# Designing an antibody Fv against a RelE/StbE family toxin

The target is an addiction module RelE/StbE family toxin from Alphaproteobacteria: MRIRATSSAERDLVGIRRYISVDNPRAAQRVVGRIRSSAMRLVDQPEIGRPGERDGTREWVVSGLPYIIVYRVDWTRAEIVLLNVFHGAQDR

The starting Fv, numbered sequentially along each chain: VH: EVHLQQSGPELVKPGASVKMSCKTSGYTFTDYMMHWMKQSHGKSLEWIGGIITLLDVPTYNQKFKVRATLTVGRSSSTAYMDLRSLTSEDSAVYYCVRNSEESFFAFDVWGAGTTVTVSS VL: DIVLTQSPGSLTVSLGQRATISCRASESATGGSKYPVHWYQQKPGQSPKLLIYRNSKLAFGIPARFNGSGSGTDFALTINPVEADDVATYFCQQANIFLVTFGGGTKLEIK

Modelled complex:
Amino acid sequence: MRIRATSSAERDLVGIRRYISVDNPRAAQRVVGRIRSSAMRLVDQPEIGRPGERDGTREWVVSGLPYIIVYRVDWTRAEIVLLNVFHGAQDR
Amino acid sequence: EVHLQQSGPELVKPGASVKMSCKTSGYTFTDYMMHWMKQSHGKSLEWIGGIITLLDVPTYNQKFKVRATLTVGRSSSTAYMDLRSLTSEDSAVYYCVRNSEESFFAFDVWGAGTTVTVSS
Amino acid sequence: DIVLTQSPGSLTVSLGQRATISCRASESATGGSKYPVHWYQQKPGQSPKLLIYRNSKLAFGIPARFNGSGSGTDFALTINPVEADDVATYFCQQANIFLVTFGGGTKLEIK
Repeated sequence: MRIRATSSAERDLVGIRRYISVDNPRAAQRVVGRIRSSAMRLVDQPEIGRPGERDGTREWVVSGLPYIIVYRVDWTRAEIVLLNVFHGAQDR
Repeated sequence: EVHLQQSGPELVKPGASVKMSCKTSGYTFTDYMMHWMKQSHGKSLEWIGGIITLLDVPTYNQKFKVRATLTVGRSSSTAYMDLRSLTSEDSAVYYCVRNSEESFFAFDVWGAGTTVTVSS
Repeated sequence: DIVLTQSPGSLTVSLGQRATISCRASESATGGSKYPVHWYQQKPGQSPKLLIYRNSKLAFGIPARFNGSGSGTDFALTINPVEADDVATYFCQQANIFLVTFGGGTKLEIK
């Protein structure tokens, strides 16, 4: 399985980086890096995330961080498609 | 069993600093955020801040940001809060609190609290 | 900022009756109502305990006589039937990405 981020997911990660960088630029890089490395788990376990709010989506909680990865599995292309990264305080 | 053991009561003078601890057991420390709350006698709770324990990355309520510092000792599974420049308005019970795995910013495990008394 | 207004400030009920506690979030705090409410019980001399999370879900070990409801800016905790062990102060709580806030509390007493 390959992993791919949509432009929406990339915009979410840029926003997270900017938000944290206001007070802590080094922390911003580490947090985004941890989100990306956690997403790699989906390559080996595509269905480990819980069913998402939209049909055909799944949600993967980044352990120890307040972020949730929304993704879908494209079985035709053998891809994990990252759709969004949301802050866990939001209820979707 | 999940447990948050907080340090004992503090009696301090105005202008002093206090550093309190929260030693955890019964779970993997770095899998959960830790938060700190203030409760003045007879009043509601105020959030001071939270920390990503895996990365040692704090976020603060702006009200407390100048005077509070959150840190962790990952090898000892312990969270710390340092409060500086104390006044009588800082007399309160301070709780360490674990962020729930199931819903972020729902707080599922609370310490018993550390009482801080600032006497003039 | 987030303002959570609880009502009533205190309430007295008889054993076996229904108690209802209201929590209203300021519209500026919700930013479009994407943030759930959580409920806590604090018995005299004790730390708070999580009762209800994400508006209506029971926390581990909480009996079903506790019920959470509401959406948008208006939320409620219902206790039915009220038992003697329920003497406590109850708090609602909400968070956004900037701030965690609690309501002012509602003290429940039994006649």

Nothing here is measured in the lab: the structures and the verdict on each mutation are computational predictions.

## Heavy F105N and light Y35L/I97T/F98L

Heavy F105N with light Y35L/I97T/F98L is predicted to destabilize the complex. In CDR-H3, Phe105 rests against target Pro66, His87 and Ala89, while the smaller, polar Asn finds no lasting partner. Light Leu35 loses the hold that Tyr had on target Ala89 and Gln90, and light positions 97 and 98 both let go of target Tyr19. Lost packing is a likely cause, though no single mutation can be blamed. The starting Fv remains the working design.

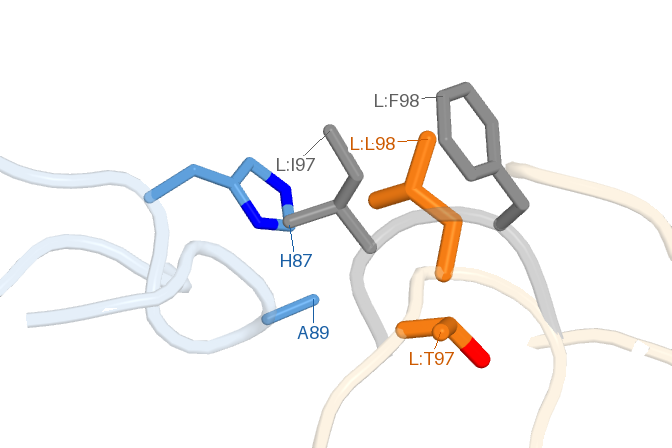
Light I97T/F98L near target His87 and Ala89, with the old binder overlaid on the new pose; old side chains are gray, new ones orange and target residues blue. Each close-up shows one of several predicted models, with close polar atoms joined by dashes; the description keeps to bonds found in a majority of the models.

## Heavy L55W

Heavy L55W underperforms badly in silico and is dropped. Leu55, in CDR-H2, nestles against target Arg30, Val31 and Leu65 and hydrogen-bonds to Arg30 through backbone. With Trp, the model cannot place the binder reliably. The rigid indole may be too big for this spot against the helix.

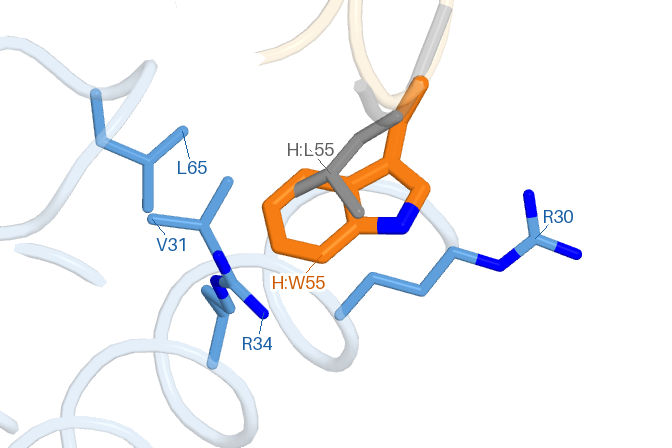
Heavy L55W with target Arg30, Val31, Arg34 and Leu65.

## Light A95Y

Light A95Y leaves the prediction essentially level and is not kept. In CDR-L3, Ala95 only grazes target Ala89, whereas Tyr packs against it. However, heavy Phe105 loses that same partner, and light Lys34 and Ile97 lose hydrogen bonds to the target, so gains and losses may cancel.

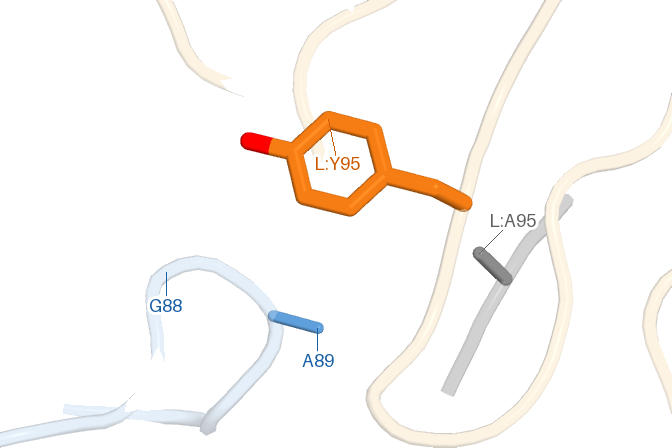
Light A95Y beside target Gly88 and Ala89.

## Heavy T30A/F104E and light P36T/F98Y

Heavy T30A/F104E with light P36T/F98Y comes out behind in the prediction and is discarded. Before the change, heavy Thr30 skims target Gly64, light Pro36 meets target Asp91, and light Phe98 meets target Tyr19. Heavy Phe104 covers target Val61, Leu65, Pro66, Ile68 and Gly88. A charged Glu on that greasy patch is a plausible liability, but the mutant's pose is too uncertain to read, and F104E is not tested alone.

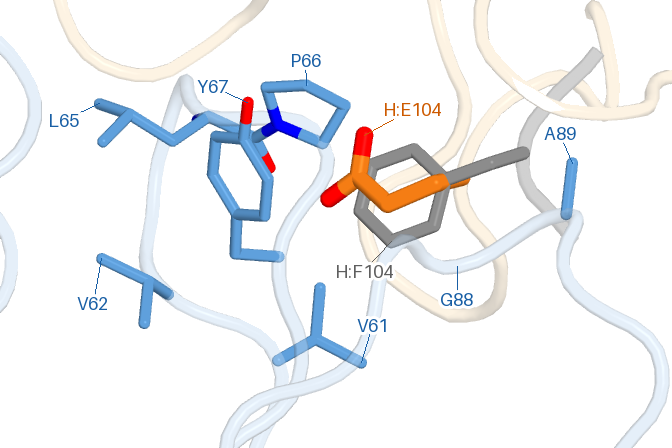
Heavy F104E among target Val61, Val62, Leu65, Pro66, Tyr67, Gly88 and Ala89.

## Heavy L54M

Heavy L54M makes no real difference to the score, so Leu stays. Both side chains lie against target Arg34 from CDR-H2. Arginine's aliphatic stem offers a surface that either nonpolar residue can apparently use.

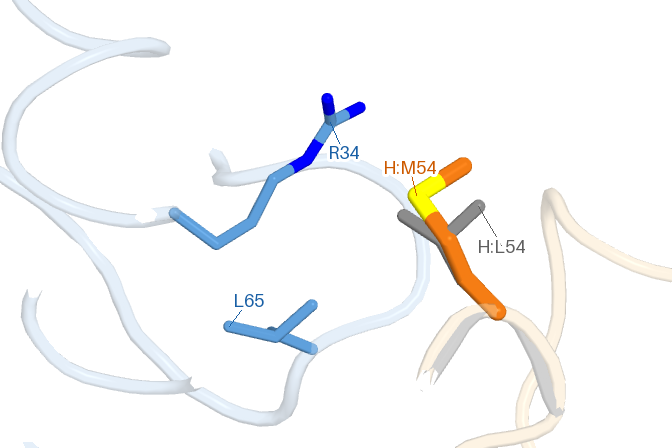
Heavy L54M with target Arg34 and Leu65.

## Heavy E102D

Heavy E102D is predicted to stabilize the complex and joins the working design. Glu102, in CDR-H3, only brushes target Arg50. Asp keeps the charge on a shorter side chain and lightly touches target Val61 and Ile68 as well, while heavy Phe104 leaves Val61 and Pro66. The loop seems to resettle, but these contacts do not explain the gain.

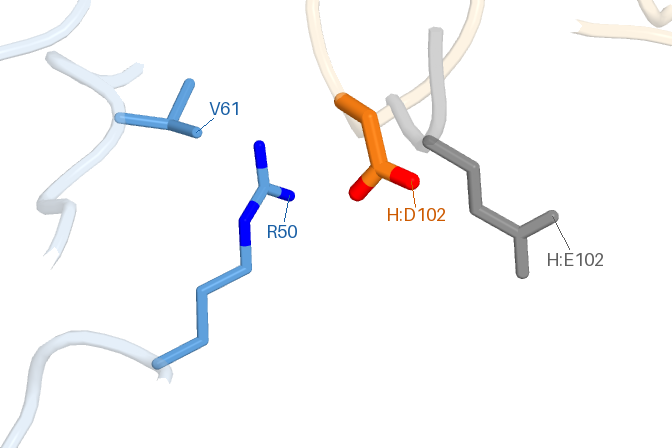
Heavy E102D near target Arg50 and Val61.

## Heavy F105Y

Heavy F105Y is inferior by the score, and Phe is retained. Tyr adds a hydrogen bond to target His87 and still packs there, but gives up target Pro66 and Ala89. One polar contact apparently fails to repay the cost of fitting a hydroxyl into this site.

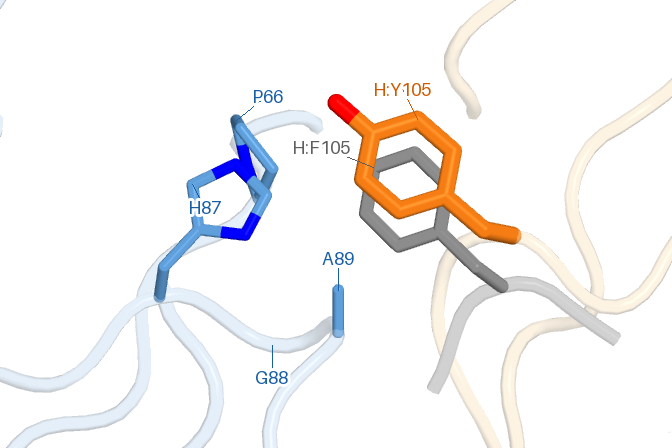
Heavy F105Y with target Pro66, His87, Gly88 and Ala89.

## Heavy D31E/I52V and light Y35A/I97T

Heavy D31E/I52V with light Y35A/I97T falls far behind in the prediction and is set aside. Heavy Glu31 keeps the backbone hydrogen bond to target Gly64 but lacks Asp's bond to Ser63. Heavy Val52 reaches target Leu65 but no longer Pro66. Light Ala35 loses most of the packing on target Ala89 and Gln90, while light Thr97 still meets target His87. Several losses probably add up.

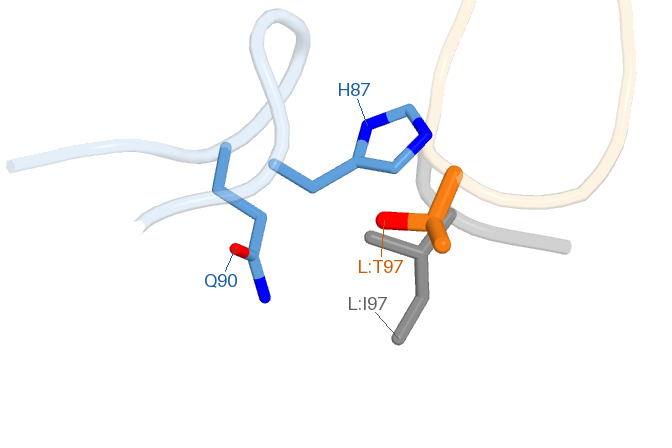
Light I97T near target His87 and Gln90.

## Heavy D31F

Heavy D31F underperforms in silico, so Asp stays in CDR-H1. The main-chain hydrogen bond to target Gly64 survives, as it does with Glu. Phe cannot make the bond to target Ser63, however, and finds no packing in exchange. A short polar side chain seems to suit this loop better.

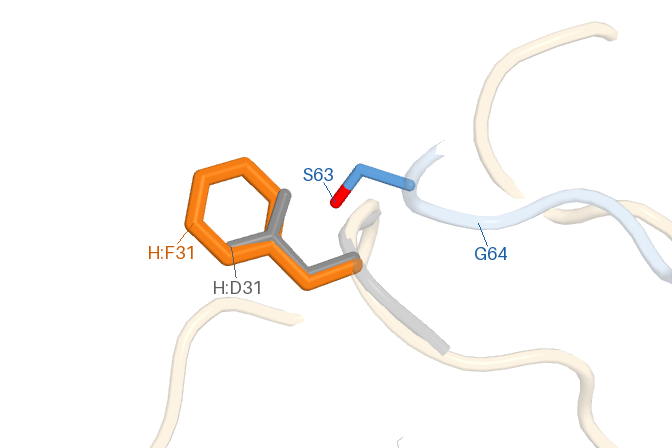
Heavy D31F beside target Ser63 and Gly64.

## Heavy F104P

Heavy F104P is predicted to stabilize the complex greatly and is carried forward. In the working design, Phe104 leans on target Arg50, Ile68 and Arg92. Pro sits on target Val61 and Gly88 instead. Around it, heavy Asp102 gains a backbone hydrogen bond to target Arg50, light Arg54 forms a salt bridge with target Asp91, and heavy Leu55 reaches target Arg34. Proline restricts the backbone, so it may hold CDR-H3 in a shape that seats the whole Fv better.

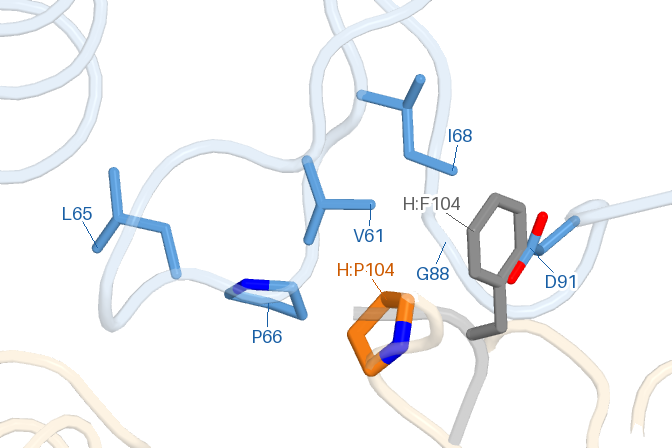
Heavy F104P with target Val61, Leu65, Pro66, Ile68, Gly88 and Asp91, the old binder overlaid on the new pose.

## Heavy P104M

Heavy P104M is far inferior by the score, and Pro remains. Met keeps target Val61 and Gly88 and even adds Leu65 and Pro66, so lost packing is not the explanation. Proline's advantage over both Phe and Met suggests that loop shape matters more here than hydrophobic coverage.

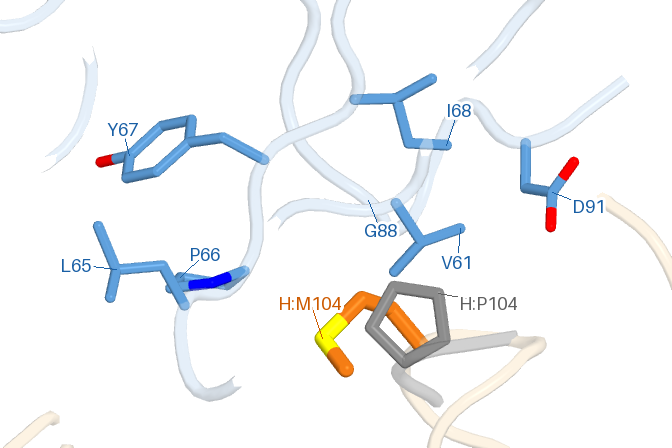
Heavy P104M among target Val61, Leu65, Pro66, Tyr67, Ile68, Gly88 and Asp91.

## Light N96L

Light N96L scores about even with the working design and is not adopted. In CDR-L3, Asn grazes target His87 and Ala89, and Leu grazes Ala89 and Asp91. Light Ile97 gains a main-chain hydrogen bond with target Ala89, but light Tyr35 leaves Ala89 and heavy Pro104 leaves target Gly88. The contacts shuffle without a net benefit.

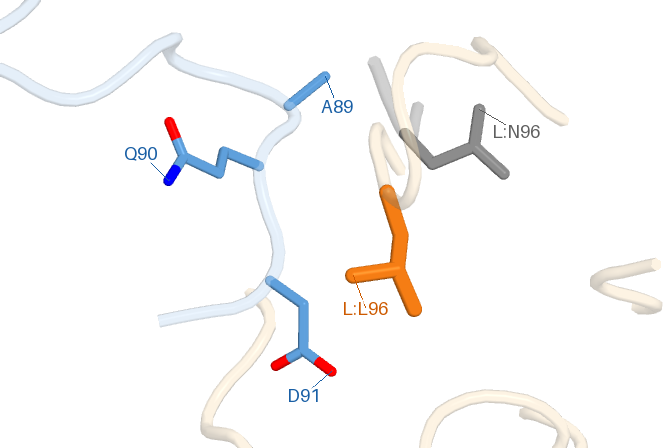
Light N96L near target Ala89, Gln90 and Asp91.

## Light A95L

Light A95L is predicted to destabilize the complex, so Ala is kept. Leu presses on target Gly88 and Ala89, while heavy Pro104 and Phe105 lose those respective partners. It may be competing with CDR-H3 for the same surface. Bulk alone is a doubtful explanation, since Tyr was neutral here, albeit with a different CDR-H3.

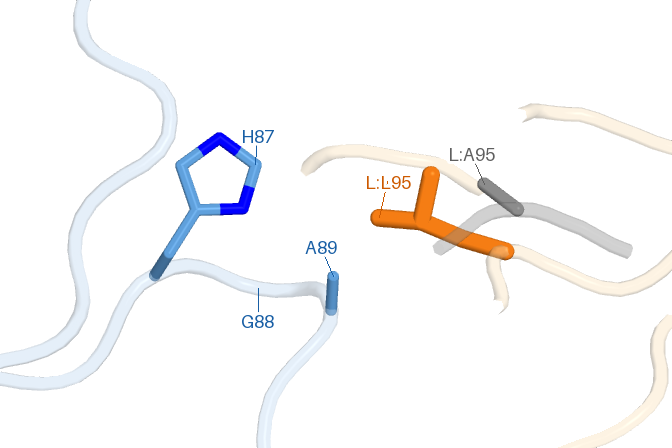
Light A95L with target His87, Gly88 and Ala89.

## Light T30S/K34R/N96L/I97K

Light T30S/K34R/N96L/I97K outperforms the working design in silico and replaces it. In CDR-L1, Ser30 hydrogen-bonds to target Asp91, where Thr had no stable contact, and light Tyr35 now does so too. Light Leu96 packs against that same aspartate. Light Lys97 trades Ile's packing on target His87 for a main-chain hydrogen bond with Ala89, and light Arg34 loses the faint contacts Lys had with the target's tail.

Two hydroxyl donors suit a carboxylate, so a better grip on Asp91 may explain the gain. The credit belongs to the set, as only N96L has been tried alone, with no effect.

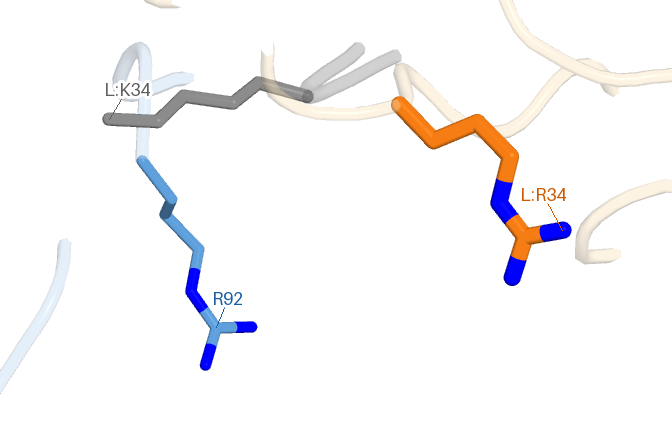
Light K34R near target Arg92.

## Heavy Y32F

Heavy Y32F neither helps nor hurts in the prediction, and Tyr stays. Either ring in CDR-H1 just skims target Gly64, so the hydroxyl appears to contribute little.

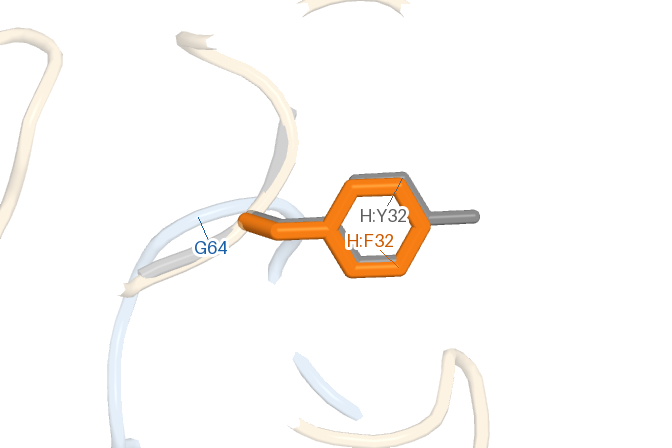
Heavy Y32F beside target Gly64.

## Heavy D102Y/F105Y and light S30T/L96H

Heavy D102Y/F105Y with light S30T/L96H is predicted to destabilize the complex sharply and is rejected. Heavy Tyr102 packs on target Arg50 but lacks Asp's backbone hydrogen bond. Light Thr30 and Tyr35 lose their bonds to target Asp91, although light His96 makes one. Heavy Tyr105 keeps its packing this time and bonds to target His87. F105Y already scored worse alone, but its share of this loss is unknown.

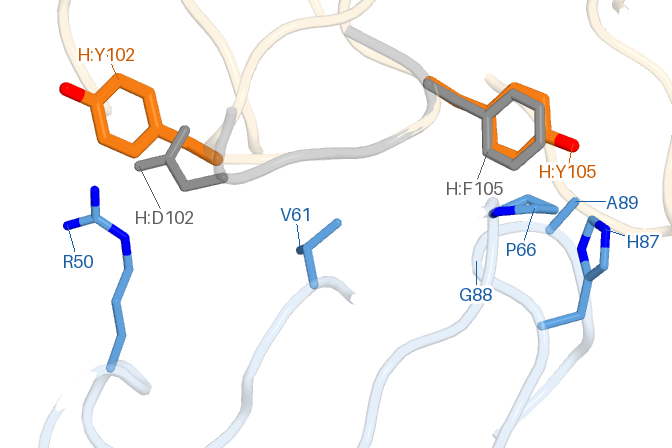
Heavy D102Y/F105Y with target Arg50, Val61, Pro66, His87, Gly88 and Ala89.

## The resulting design

The best design carries heavy E102D/F104P and light T30S/K34R/N96L/I97K. It comes out far ahead of the starting Fv in the prediction, with a confidently modelled interface.

Its sequence: VH: EVHLQQSGPELVKPGASVKMSCKTSGYTFTDYMMHWMKQSHGKSLEWIGGIITLLDVPTYNQKFKVRATLTVGRSSSTAYMDLRSLTSEDSAVYYCVRNSEDSPFAFDVWGAGTTVTVSS VL: DIVLTQSPGSLTVSLGQRATISCRASESASGGSRYPVHWYQQKPGQSPKLLIYRNSKLAFGIPARFNGSGSGTDFALTINPVEADDVATYFCQQALKFLVTFGGGTKLEIK

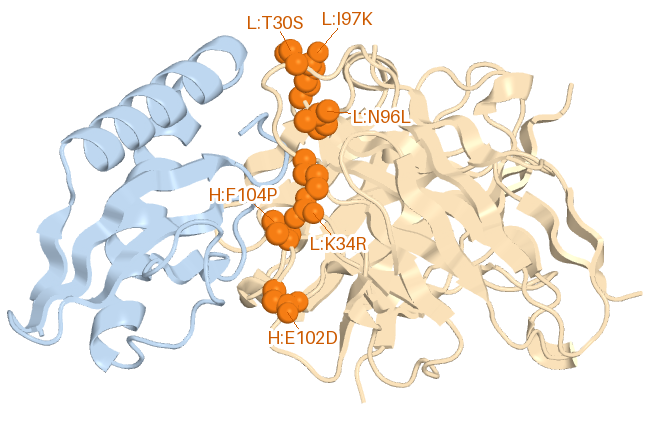
The whole final complex, with the target pale blue, the binder pale orange and side chains that differ from the start as orange spheres.

## What this target wants

The predictions favor a compact, constrained CDR-H3 over the target's patch of Val61, Pro66 and Ile68. That means Pro at heavy 104, Phe at heavy 105 reaching across to target His87 through Ala89, and the short Asp at heavy 102 beside target Arg50.

Along target Ala27, Arg30, Val31, Arg34 and Leu65, they favor moderately sized aliphatic residues: heavy Ile52, Leu55 and Val57, with Leu or Met at heavy 54. Heavy Asp31 pairs with the backbone of target Gly64, and heavy Lys65 forms a salt bridge with target Asp23.

The light chain holds the target's tail. The favored combination puts the hydroxyls of light Ser30 and Tyr35 on Asp91, with Leu96 alongside, while the backbones of light Lys97 and Phe98 bond to target Ala89.

The predictions argue against Trp at heavy 55, Phe at heavy 31, Met or Phe at heavy 104, Tyr at heavy 105 and Leu at light 95. Extra contacts alone are a poor guide here, as several mutants gain packing or a hydrogen bond and still score worse.